# Mutating a minibinder against a Burkholderiaceae lysozyme

The target is a lysozyme from the Burkholderiaceae, possibly a single domain of a larger protein, and the binder is a helical miniprotein of 64 residues.

Target sequence: MTDPLYQCVTNTDPNSNINVYTSRLCRPWKISNEGLSFVAVIESGLLNGKNFQGHQVTDGFILTVYLDNRGLPTVGCGHLVVPNDKLKTGQAITIEQAQKFLRDDLAAVENRLNRDVKVPLYQFEYDALVSIVFNCGAYGGADKIIAKINIGNYNALFDFILTYRIGNNPNLKHRRFWEGRLFASGVYDARH

Starting binder: MTEEEKEQRKELRATGNKVLEMYGEKAKEKFDKNFDKFAKLYKKYLDEGISAKEAKKIIIVMVL

Co-folded model of the target and the binder:
């Protein structure tokens, strides 16, 4: 049973925190605030608390510069610190700085999707694709999922996403389930 | 060379620019000298399900 008031409302502001059901829109798209939070949580593994490597996570971000397992300076949502960031190991950043780093780090992903996805998308479908392509690589791992979505059979995407470029990694299998739910159902739940 | 491989090489050239910025000309020269080897490794890692971010980090460490 469908109440007409539950039909999607067009939302053309990609920075909106409103989770609405709208008509699918043609490009251009930009990750929503909910999408950004989803990516942060899915990358870090939790919303708040210490992860299993001992790093404090706040709203999906690590806000203190640390050295990763390969000795590379890292902050936020896996952002590789560059000299122009002017940050040193142990230095704290704000949540707003972490969000900006993530938006900047997503630029290649969003540019690729806006270039090559040729079918209309709901905001939550786009946000799910951003998360998947951020993981797999905008220019090295996105071709097959972009080809799949361009067929225009949205109902086939959930099952395709579940195993997309996961190898034998159970953590990626888990990640793809949440990304698939976001794509198929608009559920921004990556907190597990 | 496939279109996917051409796109992967484009992404690796951007990684080389970050190597120059972060680690200087010696690291960049080593990166460029080994570019074809790194392109093959990048494709291999992506095909194995390693994330693009992790694959790039593995390659960056090789020129340090």
């Amino acid at each position: 049973m469908t109440d007409p008031l539950y039909q999607c409302v067009t939302n053309t502001d990609p920075n909106s925190n409103i989770n609405v059901y709208t008509s699918r829109l043609c490009r251009p798209w930009k990750i929503s605030n909910e999408g950004l939070s989803f990516v942060a949580v899915i990358e870090s593994g939790l919303l708040n608390g210490k992860n299993f490597q001992g790093h404090q996570v706040t709203d999906g971000f690590i806000l203190t510069v640390y050295l990763d397992n390969r000795g590379l300076p890292t902050v936020g949502c896996g952002h590789l610190v560059v000299p122009n960031d002017k940050l040193k190991t142990g230095q704290a950043i704000t949540i707003e700085q972490a969000q900006k780093f993530l938006r900047d780090d997503l630029a290649a992903v969003e540019n690729r999707l806006n270039r090559d996805v040729k079918v209309p998308l709901y905001q939550f479908e786009y946000d799910a694709l951003v998360s998947i392509v951020f993981n797999c690589g905008a220019y090295g791992g996105a071709d097959k999922i972009i080809a799949k979505i361009n067929i225009g059979n949205y109902n086939a995407l959930f099952d395709f996403i579940l195993t997309y470029r996961i190898g034998n990694n159970p953590n990626l299998k888990h990640r793809r389930f949440w990304e698939g739910r976001l794509f198929a159902s608009g559920v921004y739940d990556a907190r597990h | 060379m496939t279109e996917e491989e051409k796109e992967q090489r484009k992404e690796l050239r951007a990684t080389g620019n970050k190597v120059l910025e972060m680690y200087g000309e010696k690291a960049k020269e080593k990166f460029d000298k080994n570019f074809d080897k790194f392109a093959k490794l990048y494709k291999k890692y992506l095909d194995e399900g390693i994330s693009a971010k992790e694959a790039k980090k593995i390659i960056i460490v090789m020129v340090l």

One part of the target site combines the charged Asp68 and Arg70 with a nonpolar stretch of Leu72, Leu80, Val82 and Pro83. Another includes Asn135 through Gly140, notably the aromatic Tyr139, along with Arg115. The starting binder engages both through helices 1 and 3. The structures and all effects on binding come from computational prediction, not from measurement.

1. Glu21→Leu with Ile60→Tyr scores below the starting binder, our first reference. Glu21 in helix 1 originally lies against target Val82, while Ile60 in helix 3 just grazes target Leu80. The variant cannot be placed reliably, so its contacts offer no explanation.

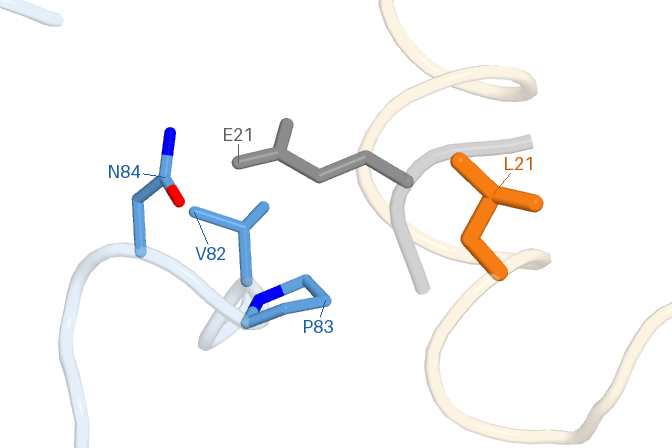
Glu21→Leu, with the old side chain in gray, the new one in orange, and target Val82, Pro83 and Asn84 in blue. In every panel, a dashed line is a polar contact in that particular model; the discussion ignores those that don't recur across predictions.

2. The helix 1 pair Glu7→Val and Gln8→Leu is computed to be unfavorable. In the reference, Glu7 rests on target Tyr139, and Gln8 hydrogen-bonds to the target backbone at Tyr139 and Gly140. No dependable complex emerges, but purely aliphatic side chains may be poor partners for this loop's polar backbone.

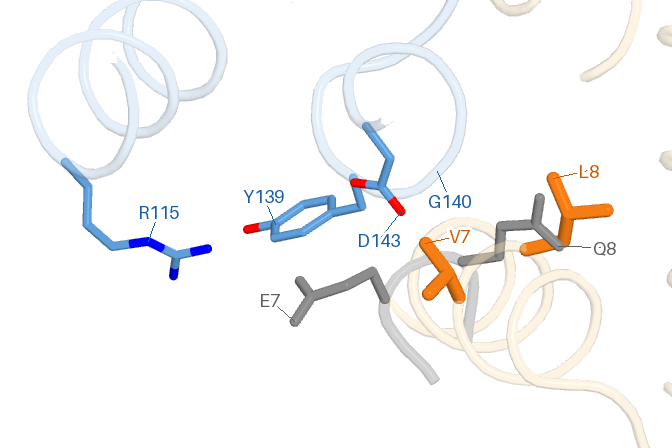
Glu7→Val and Gln8→Leu beside target Arg115, Tyr139, Gly140 and Asp143.

3. With Gln8→Glu and Lys57→Arg, predicted affinity increases, and this variant becomes the reference. Glu8 gives up the backbone hydrogen bonds and leans on target Tyr139. In helix 3, Arg57 keeps the lysine's salt bridge to target Asp68 and its contact with Leu72, then adds packing against Thr74 and Leu80 and hydrogen bonds to Thr74 and the Gly78 backbone. A guanidinium group can donate hydrogen bonds in several directions within its plane, which plausibly helps, although the two mutations are not separated here. Elsewhere, binder Glu4 pairs with target Arg112 and binder Lys18 reaches target Val82.

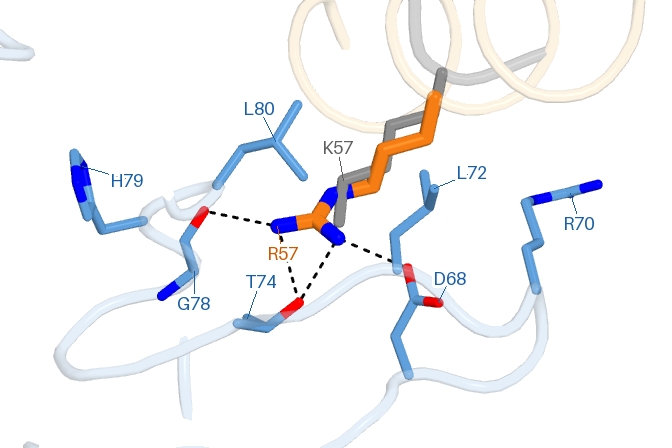
Lys57→Arg among target Asp68, Leu72, Thr74, Gly78 and Leu80.

4. A variant carrying Val19→Asn and Ile58→Pro is predicted to bind far worse. Val19 in helix 1 normally covers target Leu80, and Ile58 sits against target Arg70. With no trustworthy model of the new complex, I can only infer that a polar amide suits the leucine poorly, that proline disrupts helix 3, or both.

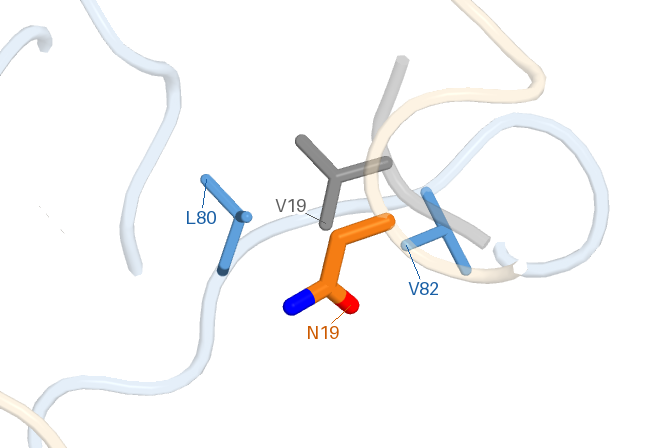
Val19→Asn near target Leu80 and Val82.

5. Ser51→Tyr plus Arg57→Leu underperforms badly in silico. Ser51, in the loop before helix 3, contacts target Asn135, where a tyrosine might be too bulky. Leucine, for its part, cannot reproduce the arginine's salt bridge or side-chain hydrogen bonds. Either could be responsible, and the variant's binding mode is uncertain.

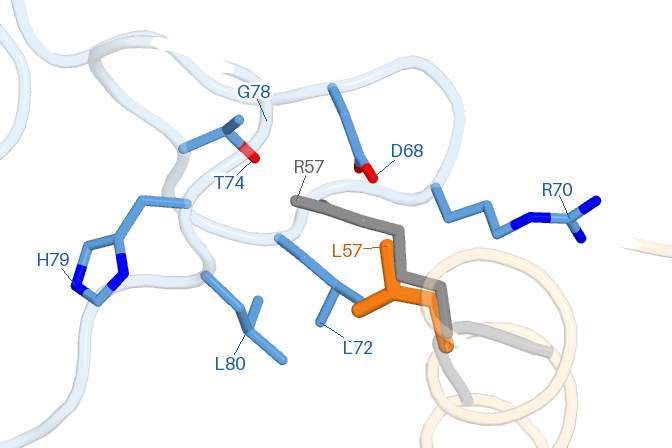
Arg57→Leu, superimposed on the earlier design's pose, with target Asp68, Leu72, Thr74 and Gly78.

6. Predicted affinity decreases with Glu48→His and Ile60→Leu. Glu48 in helix 2 has no consistent partner, and histidine only brushes target Gly167. Ile60, which in this reference rests on target Leu72, becomes a leucine that merely skims Leu80. The lost packing may explain the drop, since equally hydrophobic side chains need not fit the same surface.

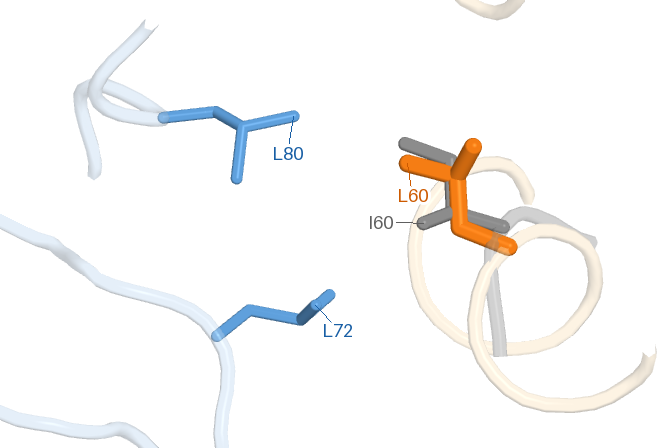
Ile60→Leu with target Leu72 and Leu80.

7. On its own, Arg57→Thr scores far below the reference. The variant has no well-defined placement, but the single mutation isolates position 57. Threonine is short and neutral, so it presumably can neither pair with target Asp68 nor span the distance to Thr74 and Gly78.

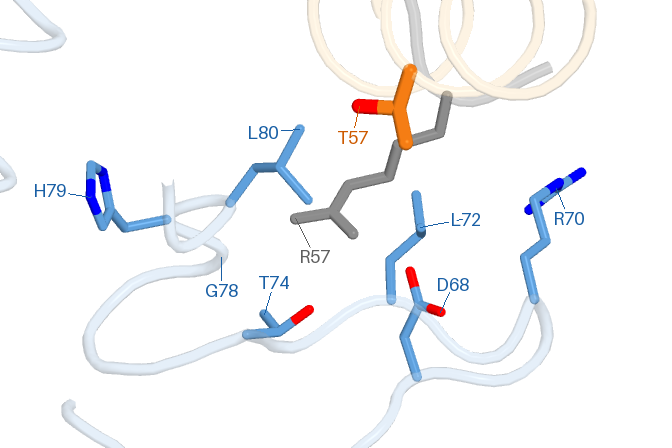
Arg57→Thr alongside target Asp68, Thr74, Gly78 and Leu80.

8. Lys53→Asn is computed to be strongly favorable and is carried into the new reference. Early in helix 3, Lys53 forms a salt bridge with target Glu43 and presses against Gly78, whereas asparagine only lightly touches target Gly78 and Phe134. Binder Glu4 also gains packing on target Arg112, but these contacts hardly account for so large a gain. Perhaps accommodating a long, charged lysine here costs more than its salt bridge returns.

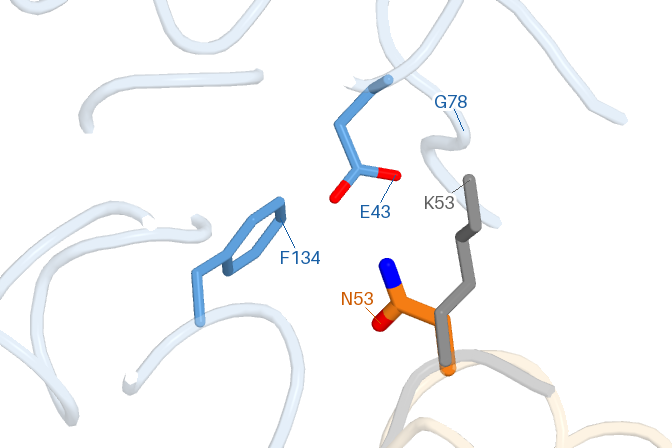
Lys53→Asn with target Glu43, Gly78 and Phe134.

9. Together, Glu11→Asp and Asp47→Thr underperform in silico. Position 11 in helix 1 still meets target Tyr139, but Thr47 in helix 2 loses the aspartate's salt bridge to target Arg165. The binder also shifts, and its Glu4 parts from target Arg112 and Arg115. The lost charge pairs are a reasonable explanation, though neither mutation is tested alone.

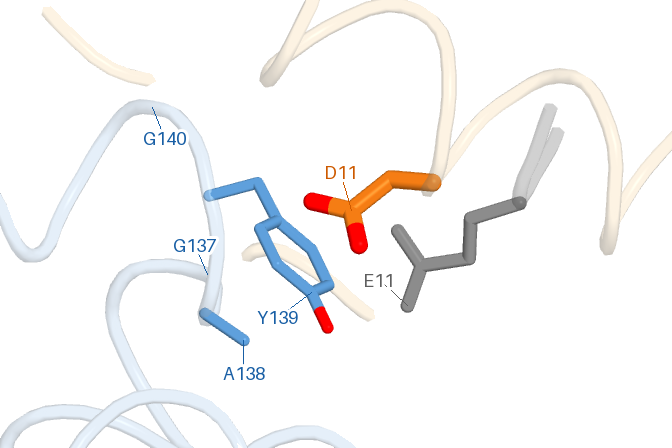
Glu11→Asp beside target Gly137, Ala138, Tyr139 and Gly140.

10. Combining Thr15→Tyr with Val61→Trp decreases predicted affinity sharply. Position 15 in helix 1 remains at the fringe of target Leu80. In helix 3, Trp61 retains the valine's contacts with target Arg70 and Leu72 and adds a hydrogen bond to the Arg70 backbone. Binder Glu4, however, leaves target Arg112 and Arg115 for Arg165, which suggests that the added bulk disturbs the fit elsewhere.

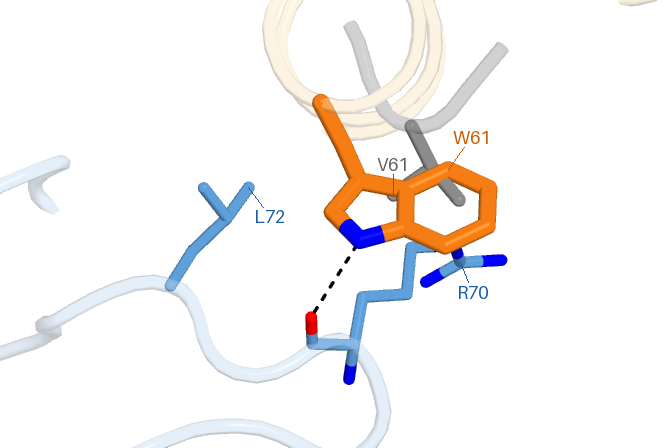
Val61→Trp with target Arg70 and Leu72.

11. The Val61→Ala and Leu64→Gln variant is predicted to bind worse. Ala61 reaches target Arg70 but no longer Leu72, and the binder's terminal residue 64 loses its own faint contact with that leucine. Binder Glu4 again exchanges target Arg112 and Arg115 for Arg165. Both this rearrangement and the thinner nonpolar cover could contribute.

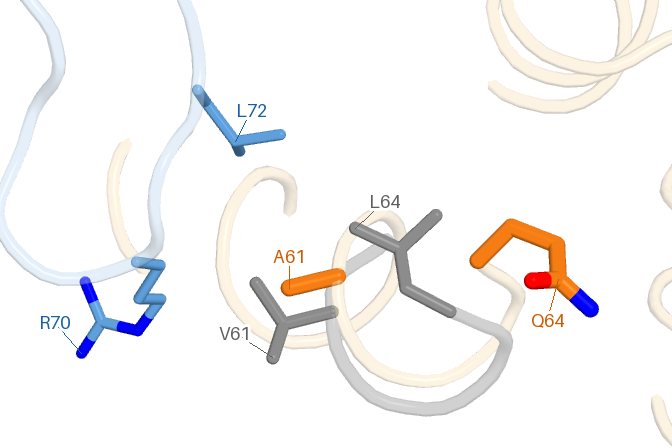
Val61→Ala and Leu64→Gln near target Arg70 and Leu72.

12. Arg57→Tyr is computed to be strongly unfavorable. Tyrosine offers size and a hydroxyl but no positive charge for target Asp68, and no convincing complex results. Taken with the lysine, leucine and threonine at this position, that suggests a need for charge, reach and hydrogen bonding together.

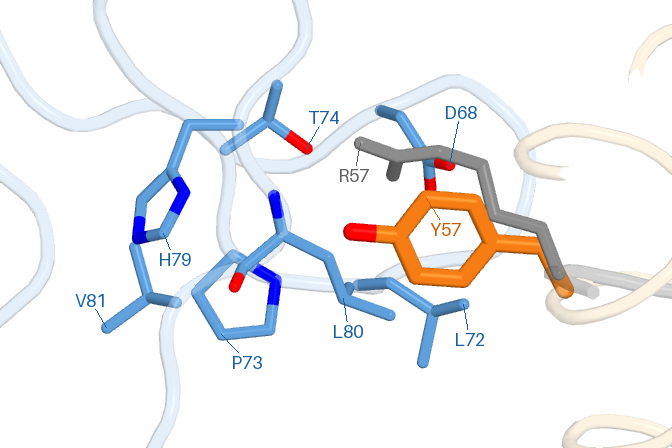
Arg57→Tyr, overlaid on the earlier design's pose, with target Asp68, Leu72, Thr74 and Leu80.

13. Glu4→His leaves predicted affinity essentially unchanged, so the reference keeps its glutamate. Both residues, early in helix 1, lie against target Arg112 and Tyr139. Glutamate forms salt bridges with target Arg112 and Arg115 but sits near the like charges of Asp116 and Asp143. Histidine instead hydrogen-bonds to Arg115 and Asp143, while binder Glu7 takes up a salt bridge to Arg115. On this mixed-charge patch, the gains and losses appear to cancel.

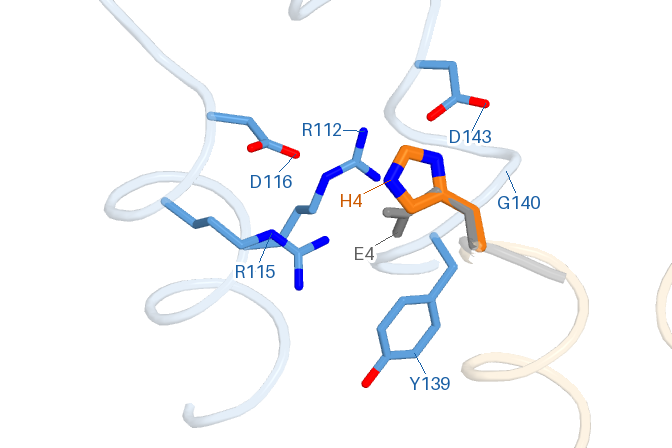
Glu4→His among target Arg112, Arg115, Asp116, Tyr139 and Asp143.

14. The single mutation Glu21→Ala scores below the reference. Glu21 by now rests on target Pro83, which alanine scarcely reaches, and binder Glu4 loses its packing on target Arg112 and Tyr139. Side-chain length probably matters, though it may not suffice, since leucine here also scored lower when paired with Ile60→Tyr.

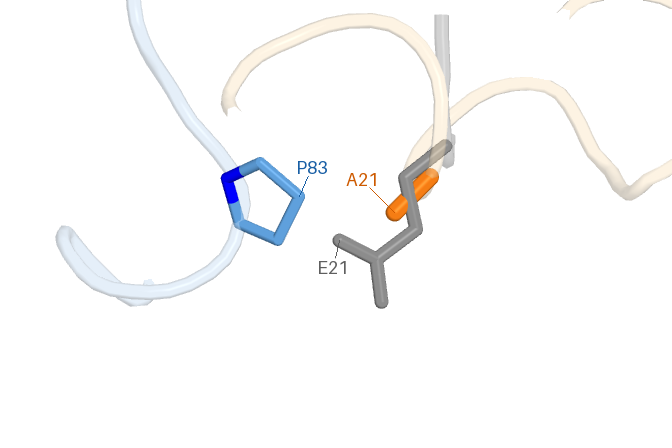
Glu21→Ala beside target Pro83.

15. Ala52→Pro with Val61→Lys outperforms the reference in silico and replaces it. Ala52 makes a main-chain hydrogen bond with target Asn135, which proline trades for packing against Cys136 and Gly137. Proline is generally well tolerated at the start of a helix, as here in helix 3. Lys61 stays against target Arg70 despite the like charge and loses Leu72, so its contacts show no obvious benefit, but the gain can be assigned only to the pair.

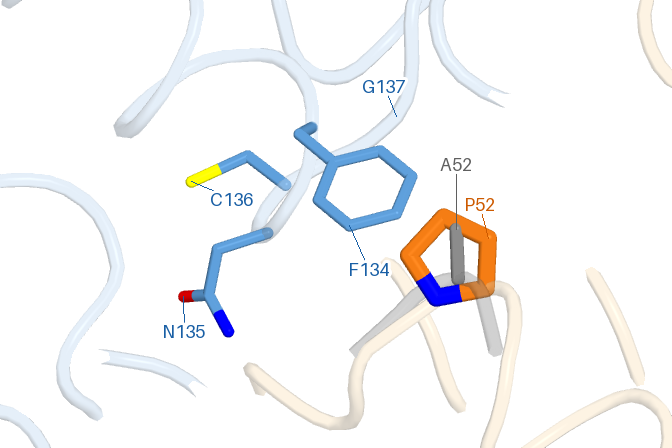
Ala52→Pro with target Phe134, Asn135, Cys136 and Gly137.

The best design is variant 15, which carries Gln8→Glu, Ala52→Pro, Lys53→Asn, Lys57→Arg and Val61→Lys. It is predicted to bind far better than the starting binder, and its interface is modelled with confidence.

Final binder: MTEEEKEERKELRATGNKVLEMYGEKAKEKFDKNFDKFAKLYKKYLDEGISPNEAKRIIIKMVL

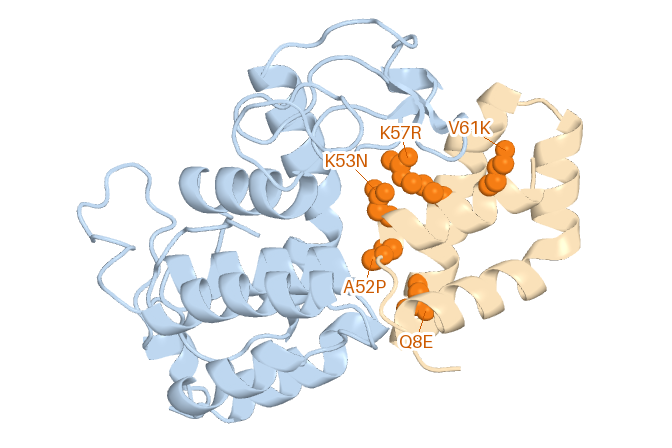
The final complex, with the target in pale blue, the binder in pale orange and the side chains that differ from the start as orange spheres.

Against this target, the predictions most clearly favor two features of helix 3: an arginine at binder position 57, engaging target Asp68, Thr74 and Gly78, and a compact, neutral asparagine rather than lysine at 53. Pro52 and Lys61 are favored as a pair. The better-scoring designs also keep binder Val19, Met22 and Ile60 on the target's nonpolar stretch, with binder Glu21 reaching target Pro83.

Around these contacts, the favored designs place binder glutamates 7, 8 and 11 against target Tyr139, and pair the acidic positions 4, 47 and 54 with target Arg115, Arg165 and Arg70 respectively, although histidine scores about as well at 4. The predictions argue firmly against the neutral replacements tried at 57. More tentatively, because the mutations came in pairs, they disfavor aliphatic residues at 7 and 8, a polar residue at 19, loss of the acid at 47, proline in the middle of helix 3, and either tryptophan or alanine at 61.